# Nanobody variants against a bacterial DUF2185 domain-containing protein

Target, a bacterial DUF2185 domain-containing protein: MKIIEENKNKSAITTKYVVNNNSIIVSVFYDEDGDWQFFGKEEVSEEDAIVVSIQEMIDIDKSLVNLPDLKEGESAYRKNKESIWLIRK

Starting nanobody, numbered sequentially along the chain: EVQLVESGGGLVQAGGSLRLFCAASGFTFSNASMAWLRQAPGKRREWVALILGSGKPLYAKSVKDRFTISRDNAKNTVSLQMNSLKPEDTAIYFCAKLEGLLFRGYDSWGQGTQVTVSS

Folding the sequences together gives this model.
């Protein structure tokens, strides 16, 4: 799945650091259920989780349109916003 | 053995309410994050509400302000209060246990309970 082909109204999970603190998204999960999760570099705690739509996520970080085609259960990571995405199984 | 048993489903008119219950056993309930998922005919299963071990709820945008997830750690139960029901809420609803962190998905599900909302 490419994120640009996903239902823009679909709910996804990110963190308060990404939404409120300008944290750069460095990890993206497309899980086995077809759900998206987006994380910055911060150590993730469940209490930090925030729900967004796919459209809200793209509006926060337009470089997400460069995500590769992810199969269910795959993730992508990068070092910084200028780096290419690498796929992890 | 983890066991999750859903109940409270049924037929209800649009605009109505239902309350679902999930009885949990076989794990340390108070530390676990729990979820309600649903699967409508011909659609993929989707999460609708999560309740974290801390008690913090998270809702899919399609159900926010209409559904309320809660837990009772003394009784090992998770509940889902569903208000202002719409025909698009028609689905089998599953109680699920998260495997550790959110991105690891779910390691256990119940058999589900049918919710049917008539127009």

All structures and binding outcomes here are predictions from modeled interfaces, not measurements.

## The binder loops around target E46, E47 and V51

The first design, L58R/L102M, comes out far behind the starting nanobody in the prediction. Originally, binder L58 in CDR2 rests against target V51, while binder L102 in CDR3 only grazes target Q37. The mutant cannot be placed reliably, so its contacts are unknown, although a charged arginine may be a poor partner for valine. The starting nanobody remains the working design.

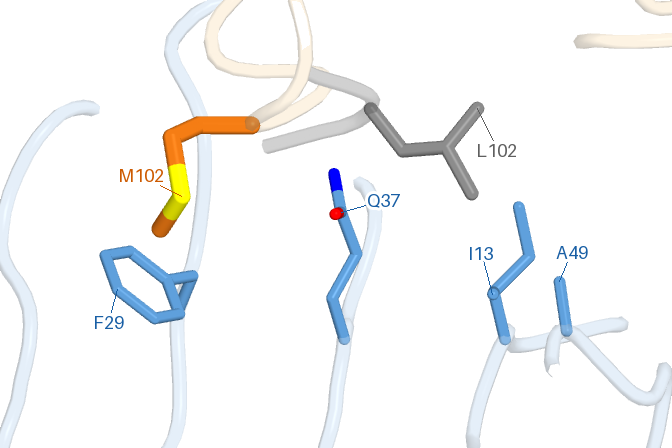
L102M, overlaid on the earlier pose near target I13, F29, Q37 and A49, with the old side chain gray, the new one orange and target residues blue. Only one of the repeated predictions is pictured each time, with dashes for its possible hydrogen bonds; the text counts only contacts that most of the models share.

With L52I/S54D, predicted binding is much weaker. In the working design, these CDR2 positions face an acidic helical stretch: L52 lies against target E46, and S54 hydrogen-bonds to target E47. No dependable complex emerges for the mutant, but repulsion between the aspartate and these glutamates is plausible.

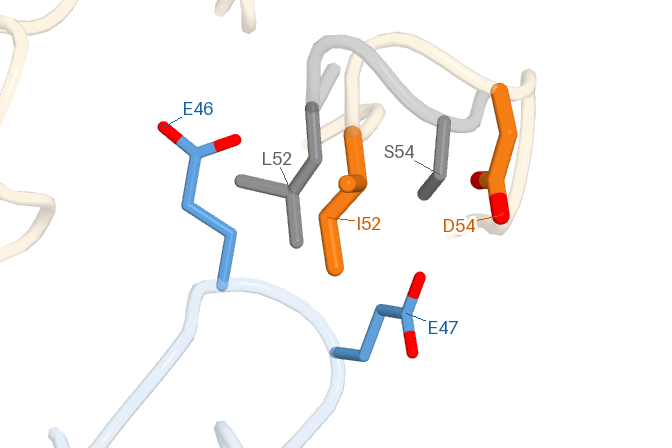
Binder mutations L52I/S54D beside target E46 and E47.

K56W/L101H gives a large predicted loss. Binder K56 lies along target E47 and hydrogen-bonds to the target backbone at E47 and A49, whereas binder L101 hardly reaches target E46. Tryptophan lacks lysine's charge and flexible reach, which may matter here, though the mutant's position is uncertain.

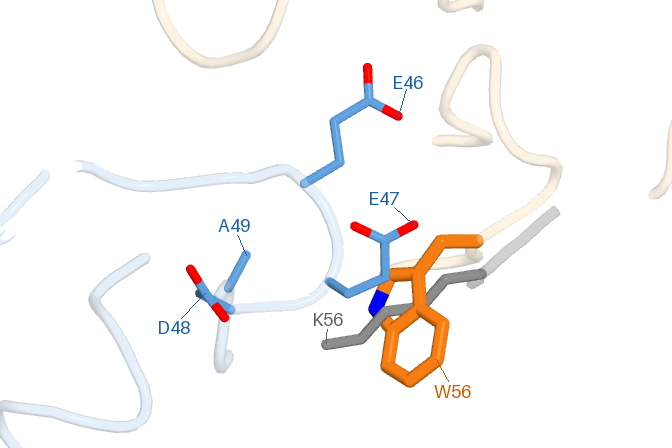
Binder mutation K56W with target E46, E47, D48 and A49.

Computed binding goes down with G100N/Y106R, both in CDR3. Binder G100 has only marginal contact with target E46, and the Y106 ring leans on target D33. An arginine could in principle pair with that aspartate, but the model gives no trustworthy arrangement to support such a pairing.

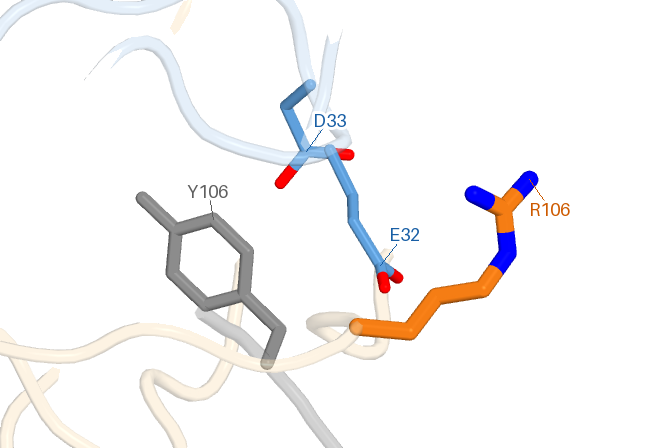
Binder mutation Y106R near target E32 and D33.

The L52Y/K56Q design falls far behind in the prediction. It puts a bulky ring where leucine meets target E46 and removes the charged group that reaches the backbone of target E47 and A49. Either change could disturb CDR2, and without a settled binding mode their effects cannot be separated.

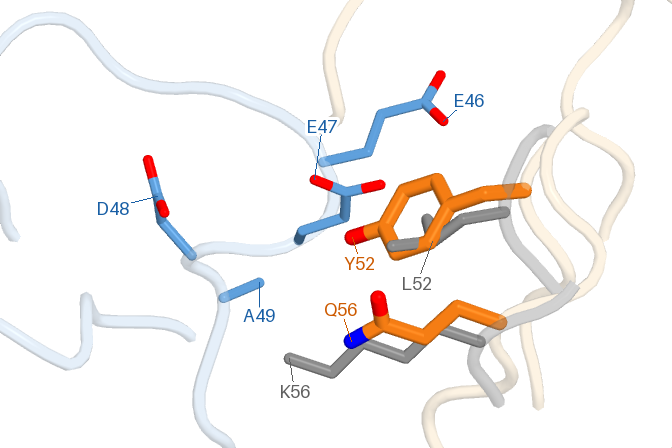
Binder mutations L52Y/K56Q alongside target residues E46 to A49.

For K56Q/L102N, predicted binding is weaker than for the working design. The mutant again has no reliable placement. Because binder L102 only brushes target Q37 while K56 bonds to the target backbone, losing the lysine is a reasonable suspect, though neither mutation is tested alone.

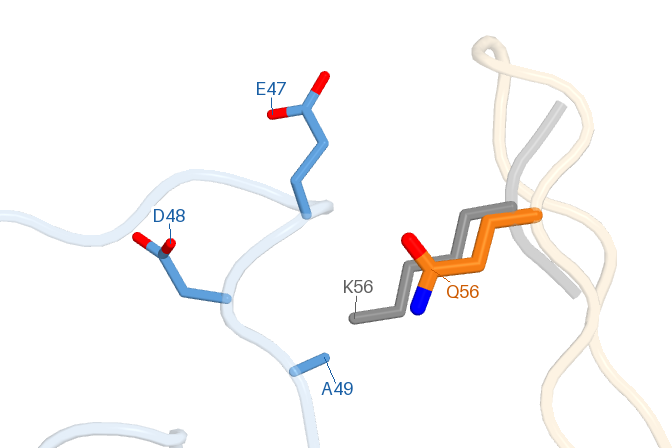
Binder mutation K56Q next to target E47, D48 and A49.

S33K/Y59I sends computed binding sharply down. Binder S33 in CDR1 hydrogen-bonds to target E46, and binder Y59 sits at the fringe of target V51. Lysine complements glutamate in charge but may be too long for a site that serine already spans. The new contacts cannot be assigned with confidence.

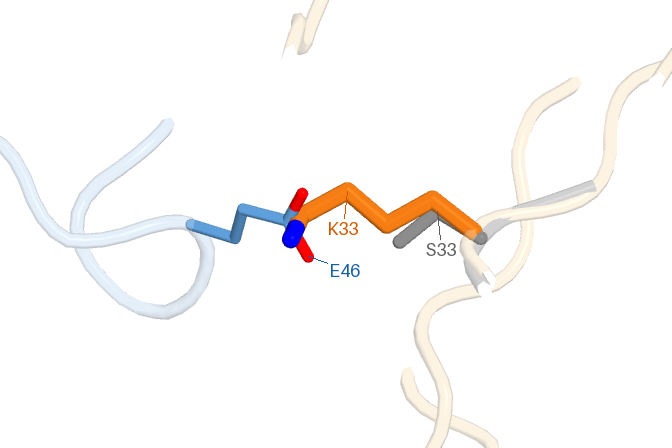
Binder mutation S33K, overlaid on the earlier pose beside target E46.

S54R/K56M leaves predicted binding about level and is not carried forward. Binder R54 replaces serine's hydrogen bond to target E47 with a salt bridge, and both R54 and G53 gain backbone hydrogen bonds to target E46. Binder M56 still lies against E47 but loses lysine's bonds to the target backbone. The gains and losses may offset each other as the positive charge moves along the loop.

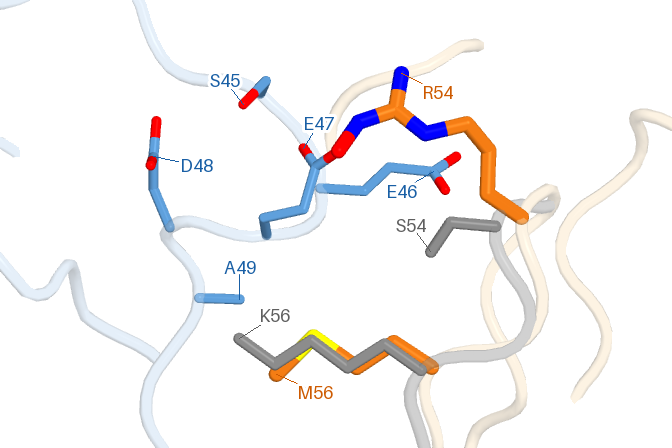
Binder mutations S54R/K56M with target residues S45 to A49.

A large predicted loss follows L52E/F103V. In the working design, L52 contacts target E46, while F103 rests on target F29 and makes a backbone hydrogen bond to target Q37. The mutant's geometry is unresolved, but it would presumably bring a negative charge to the acidic helix and leave less side chain to cover F29.

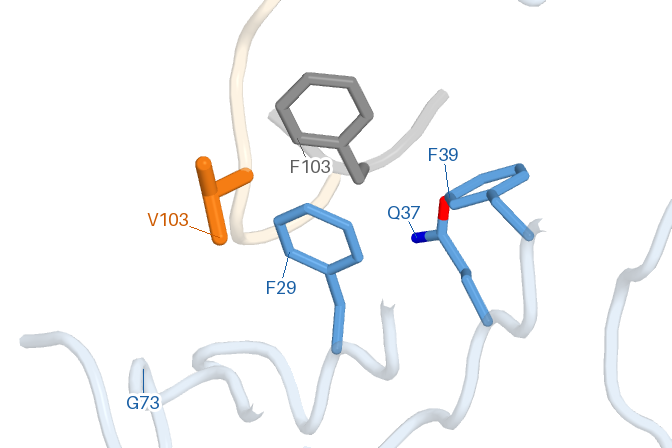
Binder mutation F103V, overlaid on the earlier pose near target F29, Q37, F39 and G73.

L58D/Y106F makes predicted binding much weaker, so the starting sequence is still the working design. Binder position 106, beside target D33, loses only a hydroxyl, whereas position 58 trades a nonpolar partner for target V51 for a charge. No credible complex is obtained, but both this design and the one containing L58R are consistent with V51 preferring a hydrophobic neighbor.

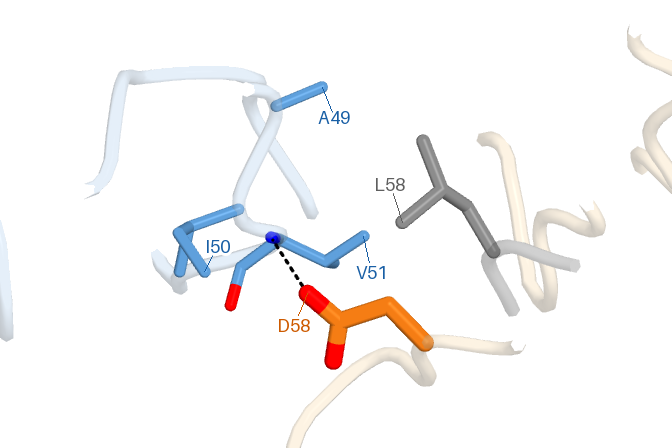
Binder mutation L58D near target A49, I50 and V51.

## CDR3 and the target strands at F29 and Q37

F103R/R104L comes out far ahead in the prediction and becomes the working design. Binder position 103 gives up its contact with target F29 and its backbone bond to Q37, which it now only skims. Binder R104 had no stable partner, and L104 lightly touches target D31 and Q37. These local contacts do not explain the gain. In CDR2, however, G53 and S54 acquire hydrogen bonds to target E46, suggesting that the nanobody seats differently.

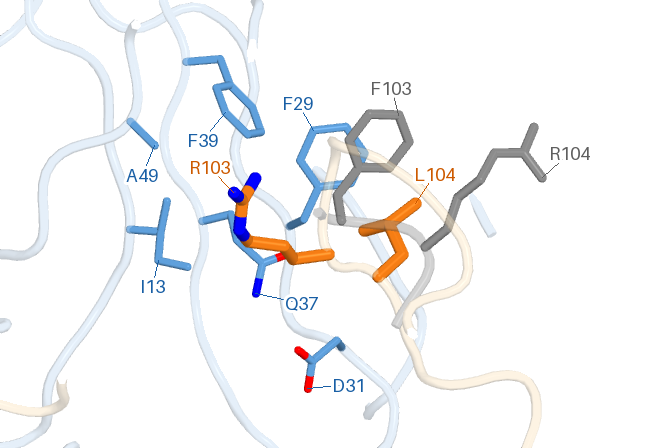
Binder mutations F103R/R104L among target I13, F29, D31, Q37 and F39.

Against this new working design, S54G/L104Y lowers computed binding. Binder G54 keeps the backbone bond to target E46 but lacks the hydroxyl that bonded to E46 and E47, and binder S33 also loses its bond to E46. Y104 makes only glancing contact with target D31, E32 and Q37, apparently too little to compensate.

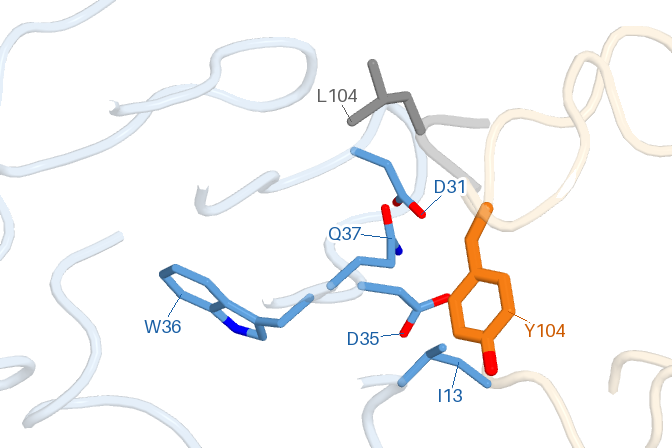
Binder mutation L104Y near target I13, D31, D35 and Q37, with the earlier binder overlaid on the new pose.

With K56P/L104P, the predicted loss is large. Binder P104 settles against target F29 and D31, a closer contact than leucine made, but P56 has no lasting contact with the target. Proline cannot replace lysine's hydrogen bonds to the backbone of target E47 and A49, and its rigidity may also distort either loop.

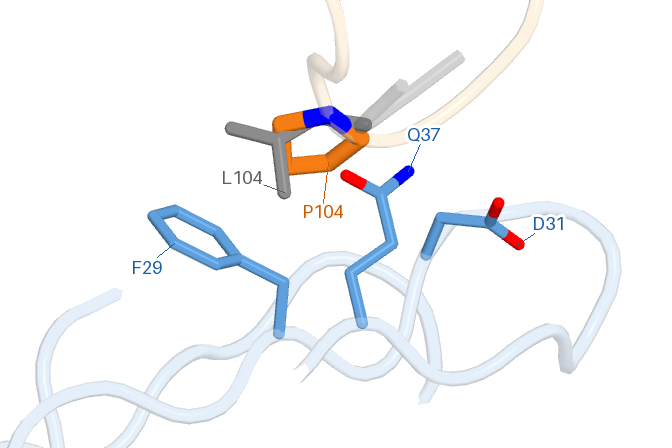
Binder mutation L104P with target F29, D31 and Q37.

Predicted binding is much weaker for L102I/R103W. Binder L102 sits against target F39 in the working design, whereas I102 only grazes F39 and Q37. W103 restores the contact with target F29 and the backbone bond to Q37 that phenylalanine made. An aromatic residue here may return CDR3 to its earlier, less favorable arrangement.

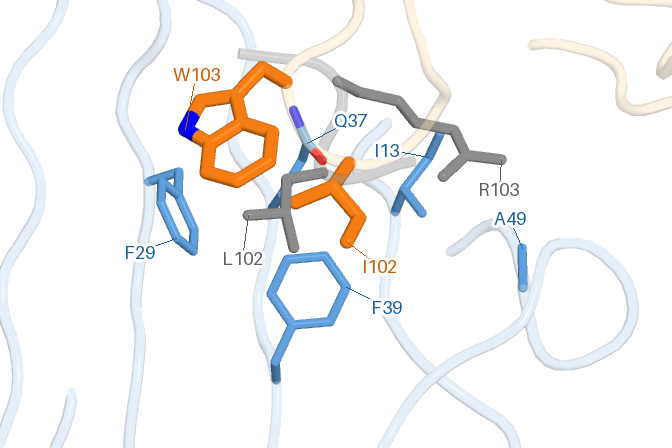
Binder mutations L102I/R103W among target I13, F29, Q37, F39 and A49.

## The target surface around I13, F39 and V44

G53P/L102P yields a predicted gain, and both mutations join the working design. Binder P102 keeps leucine's contact with target F39 and adds V44 and A49, while binder R103 now also rests on F39. In CDR2, positions 53 and 54 lose their hydrogen bonds to target E46, which P53 only brushes. The fit of a compact ring into the nonpolar patch may outweigh those losses.

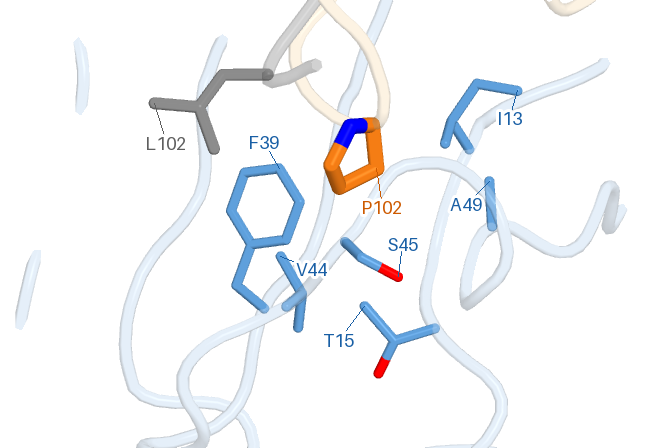
Binder mutation L102P near target T15, F39, V44 and A49, with the earlier binder overlaid on the new pose.

Computed binding drops steeply with L50M/L52D. Binder L50 is just within reach of target I13, and L52 lies against both target E46 and E47. The mutant cannot be positioned with confidence. As with L52E, a carboxylate facing the glutamates is a likely liability, although the methionine may contribute.

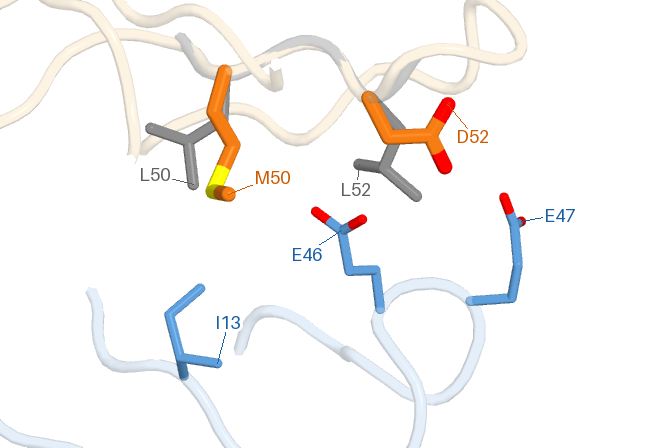
Binder mutations L50M/L52D, overlaid on the earlier pose with target I13, E46 and E47.

S33L/L101Y ends up far behind the working design in the prediction. Binder L33 touches target E46 without serine's hydrogen bond. Binder Y101 keeps leucine's contact with E46, extends to target I13, V44, S45 and A49, and bonds to the backbone of T14. Meanwhile, binder P102 loses target V44, and R103 loses target F39 while gaining a backbone bond to Q37. The tyrosine may win its contacts by displacing its neighbors.

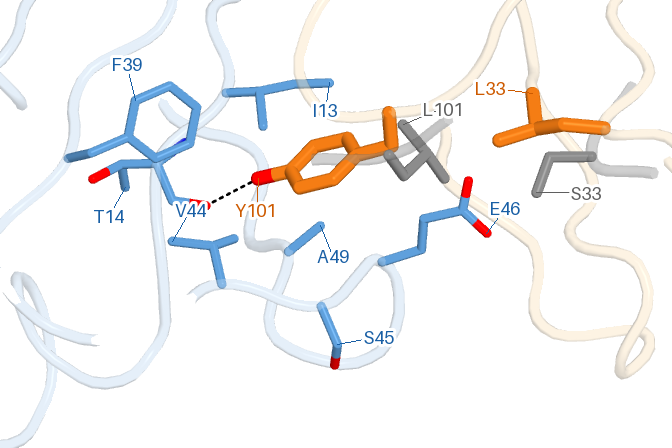
Binder mutations S33L/L101Y with target I13, T14, F39, V44, E46 and A49.

P102I/R103Y produces a large predicted loss. Binder I102 retains target F39 and V44 but exchanges A49 for E46. Y103 covers target F29 and F39, as arginine does in the working design, and adds a backbone bond to Q37. Elsewhere, binder L104 loses its own backbone bond to Q37, and framework R44 loses a hydrogen bond to target Y30 and close contact with E72. The disturbance therefore seems to spread beyond CDR3.

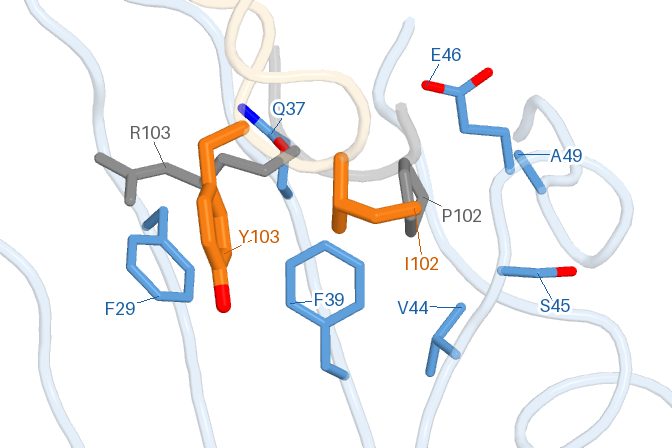
Binder mutations P102I/R103Y with target F29, Q37, F39, V44, E46 and A49.

With L50F/P53K, computed binding goes up, and the pair is kept. Binder F50 fits against target I13, which leucine scarcely reached. K53, like proline, only grazes target E46, and binder L104 loses its backbone bond to target Q37. Better coverage of I13 is a plausible cause, but extra positive charge near the acidic helix may help too.

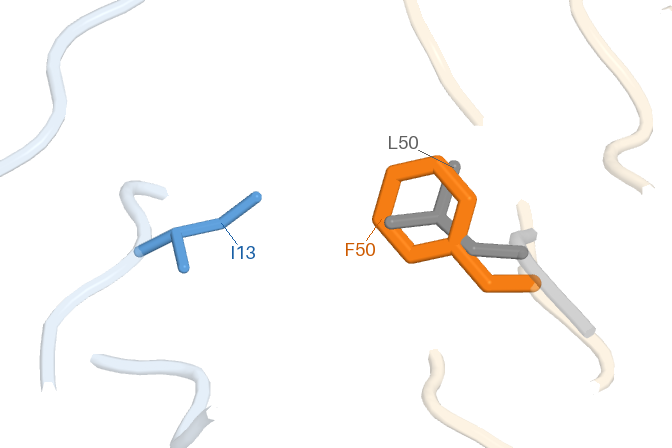
Binder mutation L50F beside target I13.

## The whole interface

The best design in the series carries L50F/G53K/L102P/F103R/R104L. Its interface is modeled with confidence, and its predicted binding is far stronger than that of the starting nanobody.

Final sequence: EVQLVESGGGLVQAGGSLRLFCAASGFTFSNASMAWLRQAPGKRREWVAFILKSGKPLYAKSVKDRFTISRDNAKNTVSLQMNSLKPEDTAIYFCAKLEGLPRLGYDSWGQGTQVTVSS

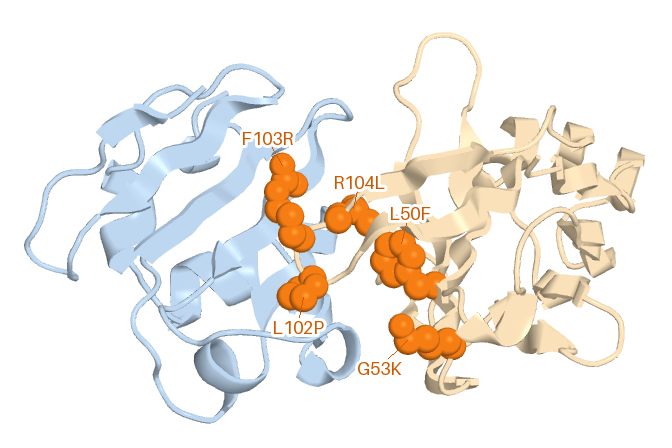
The final complex, with the target pale blue, the binder pale orange and side chains that differ from the start shown as orange spheres.

At target E46 and E47, the predictions favor hydrogen-bond donors and some positive charge: serines at binder positions 33 and 54, a lysine at 56 to reach the target backbone, and leucine at 52 alongside the glutamates. Arginine at 54 with methionine at 56 is a comparable alternative in the starting background.

On the target's nonpolar surface, they favor hydrophobic side chains of fitting size, with binder F50 on I13, L58 on V51, and P102 among T15, F39, V44 and A49. The rest of the favored CDR3 sets L101 against target E46 and L104 against I13 and Q37, while R103 lies across F29 and F39 and hydrogen-bonds to Q37. The framework, never varied, also carries part of the interface: binder W47 covers the target strand around I13, and R44, R45 and K61 form salt bridges with target E72, D33 and E56, respectively.

The predictions disfavor designs with acidic residues at binder positions 52 or 54, a charge at 58, larger side chains at 33 or 101, an aromatic ring at 103, or an uncompensated loss of K56. Because every design changes a pair of residues, these single-position preferences remain inferences.